The target is a DUF4252 domain-containing protein from Bacteroidia, or possibly one domain of it. Its binding site combines a largely hydrophobic helical segment with neighbouring β-strands.

Target sequence: MKKTLSILSLIFLFTTVVEAQTIDKFFKKYSNDDNFEYISVGKGMMKFASIFTDYSVLTDGTLETVSSLKVLKLKKESATETLSDKFTKEIEKLIEKGDFETSLEKRDKNSRTYIYKRVDKRANADVIVYSKDITGVSVVWLKGKTSQEEAERFQEEKATKGKEE

Starting nanobody (VHH) sequence: QVQLQESGGGLVQAGGSLRLSCTASGRTISSYPMGWFRQAPGKDREFVAAIKPNGSPPDNAGSVKGRFTISRDNAKNTVYLQMNSLKPEDTAVYYCAAARPSSNDKFLMKFYWGQGTQVTVSS

Computed backbone of the complex, before any changes:
């Protein structure tokens, strides 16, 4: 009985770690798909871009610094209802499973924008911006640092939400 | 369309100085953020320094802080990188860059690159 409980605990821990990695795999999957435009901007270029673009504003006040930016955009000429719905559902599943919180939701007649954030104890943050409008569907992933105050707030909110479930 | 041309590279002894220039053509760069990057053989291109349009303070990478100074002369459509106290580790191809916002995506910048100038620092 003691050995069986230890094995089950180890299996559960490994499953949890694997799910925390899904956003990288999502971007990797679609980065090689010709139906999508893929743009990746690394740390050095983000340092240059951040001098002239306020990514804190673009991330609903979340990021103080940005270390990488990745964009996936479903090409309009490749957009079927089936592919668009599949792409959207995979993002929704990533958000649901990934301990993301909705930071901003904006809905207009012909467009929708959602900003989701996830912050760890060391103030590392992932921000996902999902956009759908007449030109298509896109997802932007920004990685960077937030404030220590926001990291503490996020961890408290996550713990409270876990108890209510 | 802006075109950028670097000059002033060459061979220099460790501890020496060089001044790189980047002259733009096709468009006036006075409203463009400008920067310098470098790439050593087998390494990724890395940020060195940047300067905002019209009198903003320069930003430098930590590895070159206090040794390199970026400046601009908008009348000459030119950006400079003054490199002092050069080390063998500064050996690289140096690239000038200009940036502006992308018209289609508020998260992205459009970048323009020069062809690069070689800097070699001998010990």
């Amino acid at each position: 009985m003691k050995k069986t409980l230890s094995i089950l605990s180890l299996i559960f821990l490994f499953t949890t770690v694997v799910e925390a990695q899904t956003i990288d795999k999502f971007f990797k999957k679609y980065s090689n798909d010709d139906n999508f435009e893929y743009i990746s901007v690394g740390k050095g270029m983000m340092k240059f871009a951040s001098i002239f673009t306020d990514y804190s504003v673009l991330t609903d006040g979340t990021l103080e610094t940005v270390s990488s930016l990745k964009v996936l955009k479903l090409k309009k000429e490749s957009a079927t209802e089936t592919l668009s719905d599949k792409f959207t559902k995979e993002i929704e599943k990533l958000i649901e499973k990934g301990d993301f919180e909705t930071s901003l939701e904006k809905r207009d007649k012909n467009s929708r924008t959602y900003i989701y954030k996830r912050v760890d104890k060391r103030a590392n943050a992932d921000v996902i911006v999902y956009s759908k409008d007449i030109t298509g569907v896109s997802v932007v992933w920004l990685k960077g640092k937030t404030s220590q105050e926001e990291a503490e707030r996020f961890q408290e909110e996550k713990a409270t939400k876990g108890k209510e479930e | 369309q802006v075109q950028l041309q670097e000059s002033g590279g060459g061979l220099v002894q460790a501890g020496g100085s060089l001044r790189l220039s980047c002259t733009a053509s096709g468009r006036t760069i006075s409203s463009y953020p400008m920067g310098w990057f470098r790439q050593a053989p087998g390494k990724d291109r890395e940020f060195v320094a940047a300067i905002k349009p019209n009198g903003s303070p320069p930003d430098n990478a930590g590895s070159v802080k206090g040794r390199f100074t970026i400046s601009r002369d908008n009348a000459k459509n030119t950006v400079y990188l003054q490199m002092n106290s050069l080390k063998p580790e500064d050996t690289a191809v140096y690239y000038c860059a200009a940036a502006r916002p992308s018209s289609n995506d508020k998260f992205l910048m459009k970048f323009y690159w020069g062809q690069g100038t070689q800097v070699t620092v001998s010990s």

All structures and binding effects described here are computed, not measured. Numbering runs sequentially along each chain, without an antibody scheme.

Initially, the binder's framework and CDR loops surround target helix residues Met45, Phe48, Ile51 and Phe52, while CDR3 also reaches Tyr55, Leu58 and the strands. Each variant is built on and compared with the reference, the best design so far.

## Variant 1: positions 50 and 53

Ala50Ser with Pro53Met, both in CDR2, is predicted to be deleterious. Ala50 touches target Phe48 and Ile51, whereas serine keeps only Phe48. Met53 gains a contact with target Phe52. A hydroxyl may suit this nonpolar surface poorly, though losing proline's rigidity could also matter.

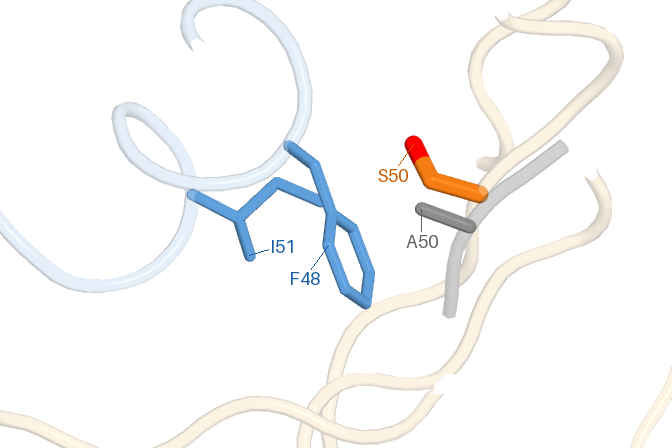
Ala50Ser beside target Phe48 and Ile51, with the old side chain gray, the new one orange and target residues blue. Throughout, dashed lines are the polar contacts of just the one model drawn; the text goes by what most predictions agree on, which may be fewer bonds.

## Variant 2: positions 35 and 97

Gly35Glu in CDR1 and Ala97Lys in CDR3 are together predicted to destabilize the complex severely. Ala97 rests against target Phe48 and Gly35 grazes it, but the variant cannot be placed reliably. Burying long, charged side chains beside that ring is a likely difficulty.

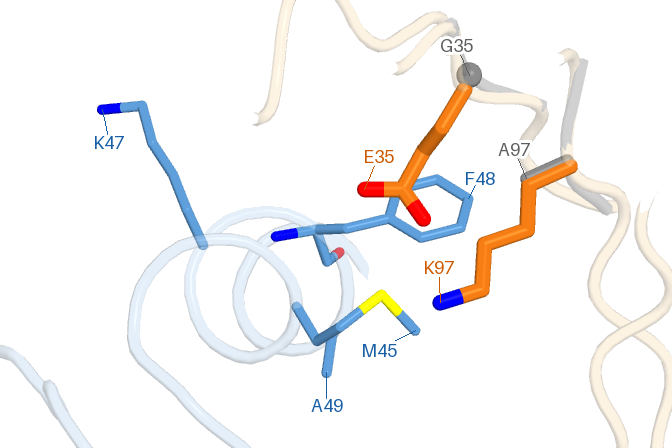
Gly35Glu and Ala97Lys laid onto the reference pose, with target Met45, Lys47, Phe48 and Ala49.

## Variant 3: position 107

With Phe107Leu in CDR3, predicted affinity is lower. Leucine retains target Tyr55 and Leu58 but loses Val129, Val140, Leu142 and the backbone hydrogen bond to Tyr55. Binder Lys106 also leaves Leu58. Hydrophobicity alone seems insufficient without a ring's reach toward the strands.

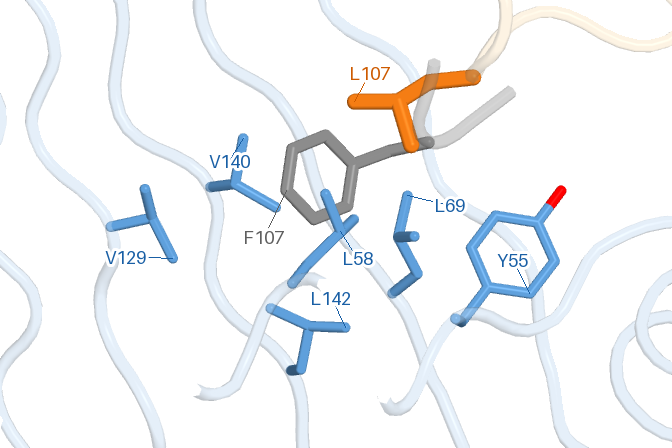
Phe107Leu among target Tyr55, Leu58, Leu69, Val129, Val140 and Leu142.

## Variant 4: positions 52 and 97

Lys52Phe in CDR2 with Ala97Val is predicted to be beneficial. The partners stay the same: binder residue 52 meets target Ile51 and Phe52, and residue 97 meets target Phe48. A ring probably matches the nonpolar helix better than lysine, and valine may fill spare room, but their contributions cannot be separated. This variant replaces the starting design as the reference.

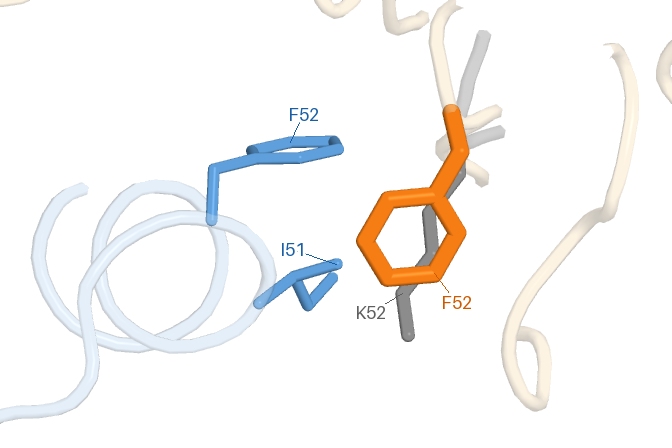
Lys52Phe beside target Ile51 and Phe52.

## Variant 5: positions 52 and 107

Combining Phe52Trp and Phe107Lys gives much lower predicted affinity. No dependable binding arrangement emerges. Lysine would bring a charge among target Leu58, Val129, Val140 and Leu142, a plausible cause, while tryptophan might crowd target Ile51 and Phe52.

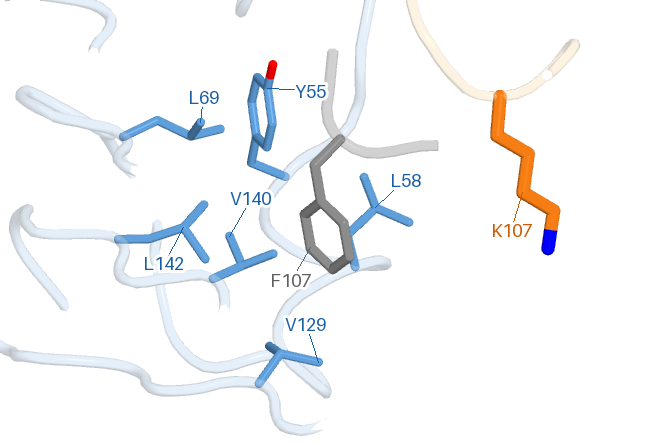
Phe107Lys laid onto the reference pose, with target Tyr55, Leu58, Leu69, Val129, Val140 and Leu142.

## Variant 6: position 107

Phe107Tyr is predicted to be neutral. Tyrosine keeps most of the ring's contacts and adds a hydrogen bond to the backbone of target Leu58. However, it loses Leu142, and binder Phe52 separates from target Ile51. Gains and losses may cancel, and the reference keeps Phe107.

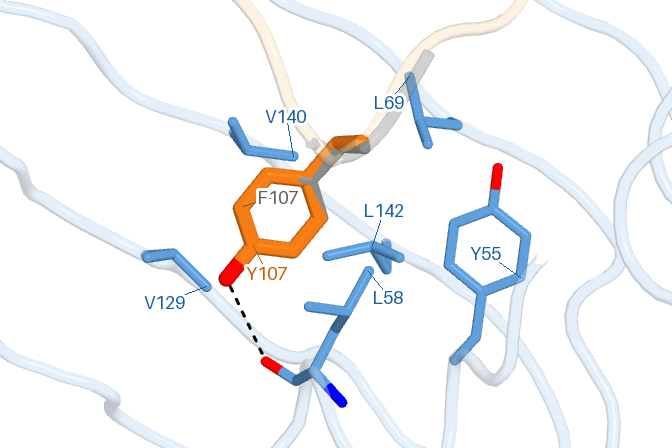
Phe107Tyr among target Tyr55, Leu58, Leu69, Val129, Val140 and Leu142.

## Variant 7: position 51

Ile51Phe in the binder's CDR2 is predicted to be strongly deleterious. The isoleucine only brushes target Phe52, yet the variant has no reliable placement. Contacts do not explain this; perhaps isoleucine supports the loop's shape from within.

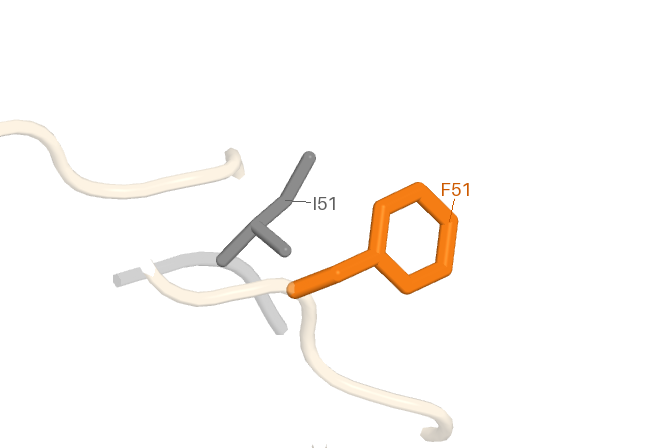
Binder mutation Ile51Phe, with no target residue near enough to draw.

## Variant 8: positions 50 and 109

With Ala50Thr and the CDR3 mutation Met109Leu, predicted affinity is far lower. In the reference, Ala50 contacts target Phe48 and Phe52, and Met109 contacts target Ala49 and Phe52. The variant's binding geometry is uncertain. Both replacements introduce branching, which may fit poorly against the helix.

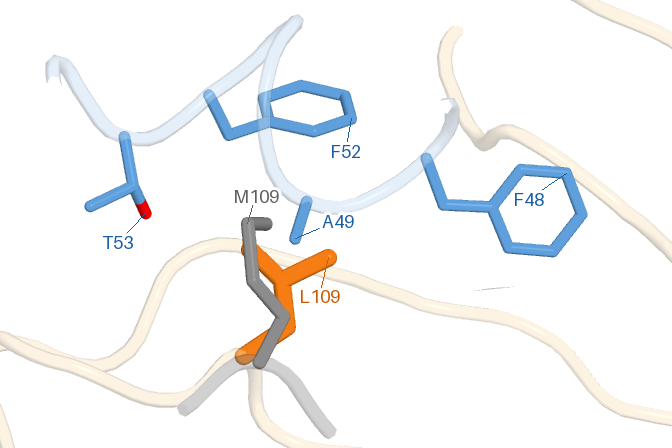
Met109Leu beside target Phe48, Ala49, Phe52 and Thr53.

## Variant 9: positions 97 and 106

The CDR3 pair Val97Tyr and Lys106Ile is predicted to destabilize the complex greatly. The original residues touch target Phe48 and Leu58, respectively, and the new contacts cannot be assigned with confidence. Tyrosine may be too bulky beside Phe48, although Ile106 could contribute.

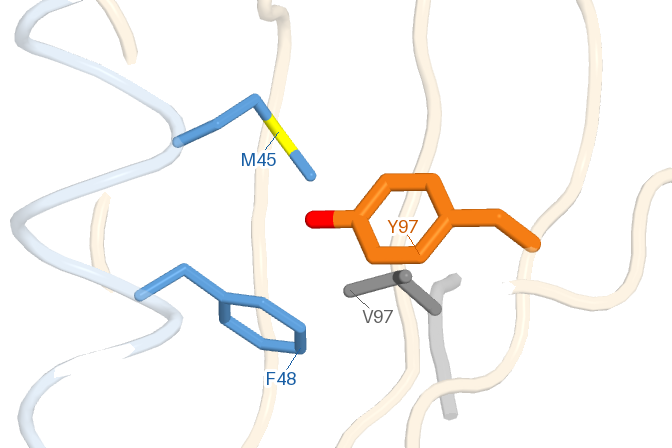
Val97Tyr beside target Met45 and Phe48.

## Variant 10: positions 34 and 111

Met34Trp in CDR1 with Phe111Val in CDR3 lowers predicted affinity. Residue 34 hardly meets the target in either form. Phe111 spans target Met45 and Phe48, but valine reaches only Met45. Binder Ala50 and Pro58 also lose target Phe52 and Ile51, respectively. Poorer coverage of the helix is a reasonable explanation.

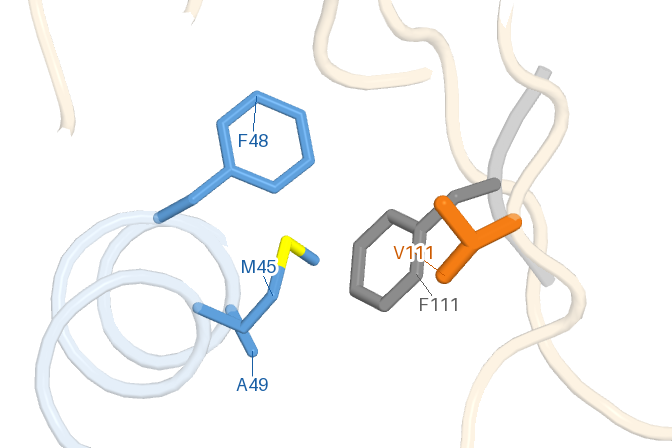
Phe111Val beside target Met45, Phe48 and Ala49.

## Variant 11: positions 33 and 52

Pro33Leu in CDR1 plus Phe52Tyr is predicted to be deleterious. Leu33 keeps target Phe52 and adds Phe48 and Ile51. Tyr52 hydrogen-bonds to the backbone of target Ile51. Target Phe52 gains binder Pro101 but loses binder residues 50 and 52. New contacts need not help, perhaps because they displace better packing.

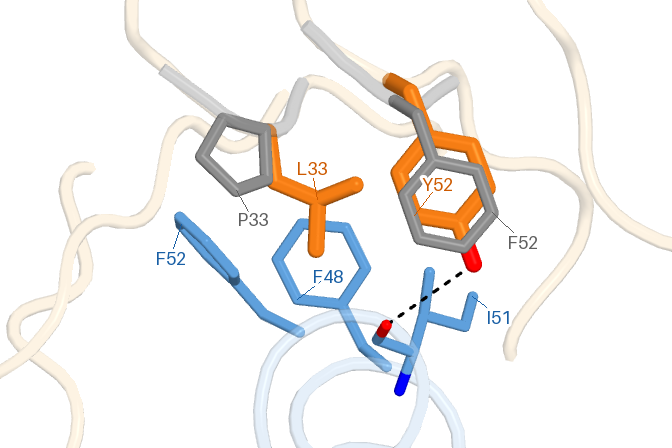
Pro33Leu and Phe52Tyr beside target Phe48, Ile51 and Phe52.

## Variant 12: position 111

Phe111Tyr leaves predicted affinity about the same. Either ring covers target Met45 and Phe48, suggesting that the hydroxyl is tolerated. Nearby, binder Phe107 gains packing with target Tyr55 but loses Val129 and Leu142, and binder Lys106 loses Leu58. The reference keeps Phe111.

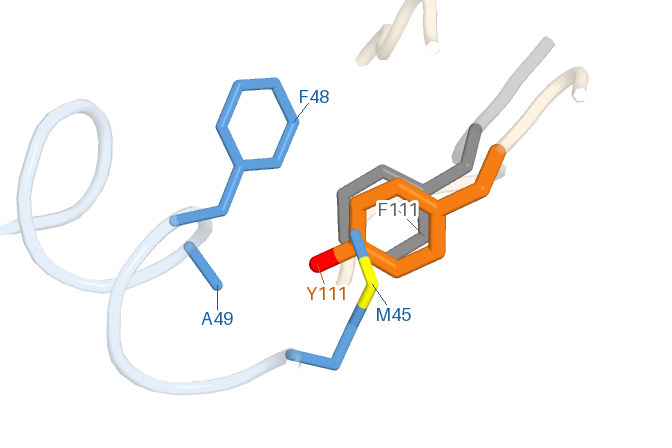
Phe111Tyr beside target Met45, Phe48 and Ala49.

## Variant 13: positions 34 and 97

Together, Met34Ser and Val97Gln are predicted to be highly deleterious. Gln97 still meets target Phe48, residue 34 stays marginal, and binder Phe37 loses target Gly44. These modest changes do not explain so large an effect. Burying a polar amide or weakening the nanobody's core might.

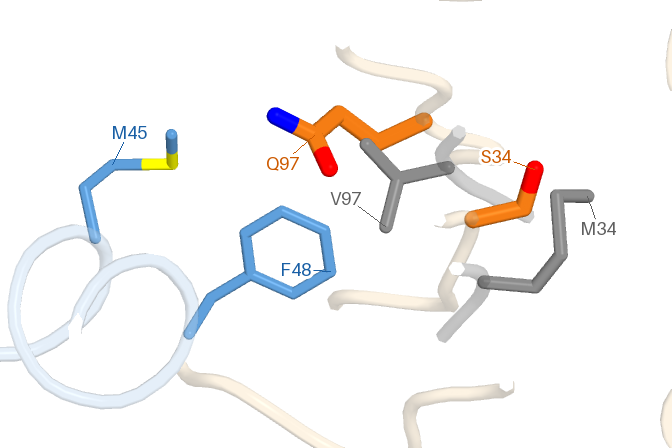
Val97Gln and Met34Ser with target Met45 and Phe48.

## Variant 14: positions 97 and 108

Val97Met with Leu108Phe in CDR3 is predicted to destabilize the complex. Met97 maintains contact with target Phe48, but binder Phe37 again loses Gly44. Leu108 bridges target strand residues Ile39 and Val71, whereas phenylalanine touches only Ile39. Either larger side chain may disturb the fit.

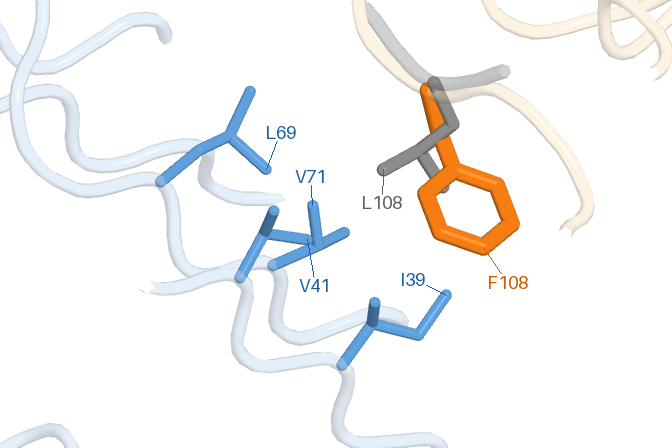
Leu108Phe beside target Ile39, Val41, Leu69 and Val71.

## Variant 15: positions 97 and 104

When Val97Tyr accompanies Asn104Tyr in CDR3, predicted affinity is lower. Asn104 merely skims target Lys73, while Tyr104 lies against Glu37, Ile39 and Lys73, with hydrogen bonds to Glu37 and, through its backbone, Lys73. Tyr97 keeps target Phe48 and adds Phe52.

Despite other gains along the helix, binder Phe37 loses target Gly44 and Met45, and Ala50 loses target Phe48. Bulk at 97 may shift the helix away from these residues.

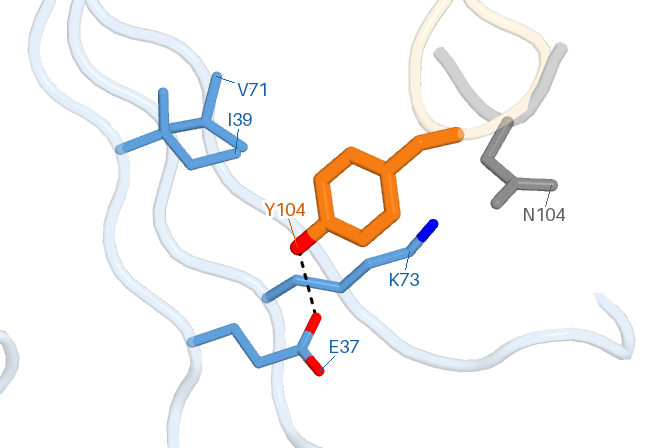
Asn104Tyr beside target Glu37, Ile39, Val71 and Lys73.

## Variant 16: position 99

Ala99Leu in CDR3 is predicted to stabilize the complex. Alanine reaches only target Phe48, while leucine also reaches target Phe52. Binder Met109 gains target Val41 and Leu69, and Phe111 gains Val41. The fuller hydrophobic packing apparently outweighs the loss of Phe107's backbone hydrogen bond to target Tyr55. Leu99 joins the reference.

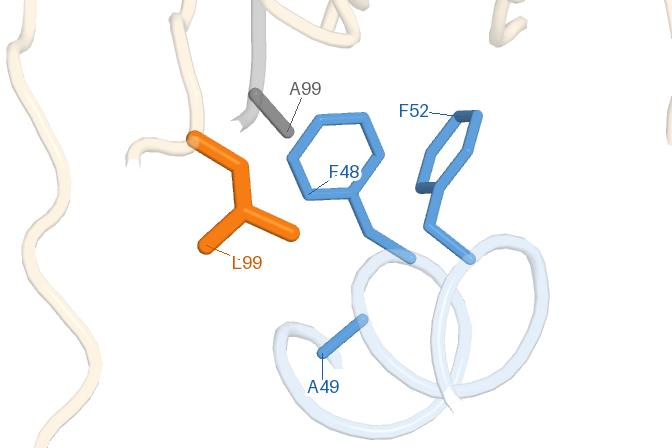
Ala99Leu beside target Phe48, Ala49 and Phe52.

## Variant 17: positions 101 and 106

With Pro101Ile and Lys106Pro in CDR3, predicted affinity is higher. Pro101 has no steady partner and isoleucine only grazes target Thr53, while Pro106 keeps lysine's contact with target Leu58. The contacts explain little, but relocating a proline may favor the bound loop shape. Both mutations are carried forward.

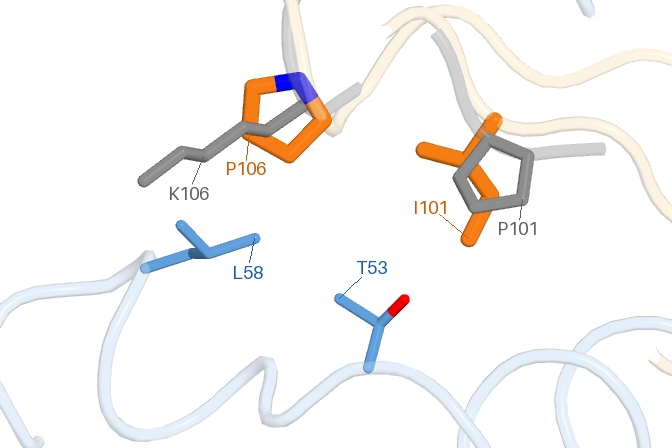
Lys106Pro and Pro101Ile with target Thr53 and Leu58.

## What the target wants

The best design overall carries Lys52Phe, Ala97Val, Ala99Leu, Pro101Ile and Lys106Pro. Its predicted affinity is far higher than the starting design's, and its interface is modelled with confidence.

Final sequence: QVQLQESGGGLVQAGGSLRLSCTASGRTISSYPMGWFRQAPGKDREFVAAIFPNGSPPDNAGSVKGRFTISRDNAKNTVYLQMNSLKPEDTAVYYCVALRISSNDPFLMKFYWGQGTQVTVSS

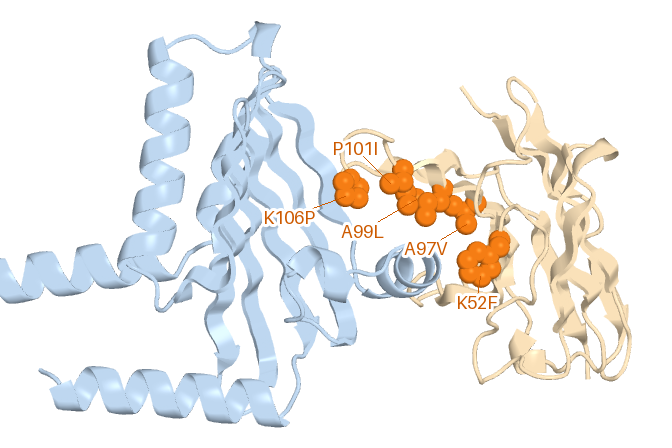
The final complex, with the target pale blue, the binder pale orange and side chains that differ from the start as orange spheres.

The predictions favor a close-fitting nonpolar surface around target Met45, Phe48, Ile51 and Phe52. On the binder, this means phenylalanine at 52, an aromatic ring at 111, leucine at 99 and compact residues such as Pro33, Ala50 and Val97, supported by framework Phe37, Phe47 and Trp113. Of the retained mutations, only Ala99Leu has its predicted benefit isolated. Toward the strands, the models prefer phenylalanine or tyrosine at 107, alongside Pro106, Leu108 and Met109, with Ile101 earlier in the loop.

The predictions argue against shrinking binder residue 107 to leucine or enlarging binder Ile51 to phenylalanine. Paired mutations also caution against charge at 35, 97 or 107, hydroxyls at 50, a small residue at 111, and polar or bulky residues at 97. No variant that adds a hydrogen bond raises predicted affinity, so well-sized hydrophobic packing appears to be the priority.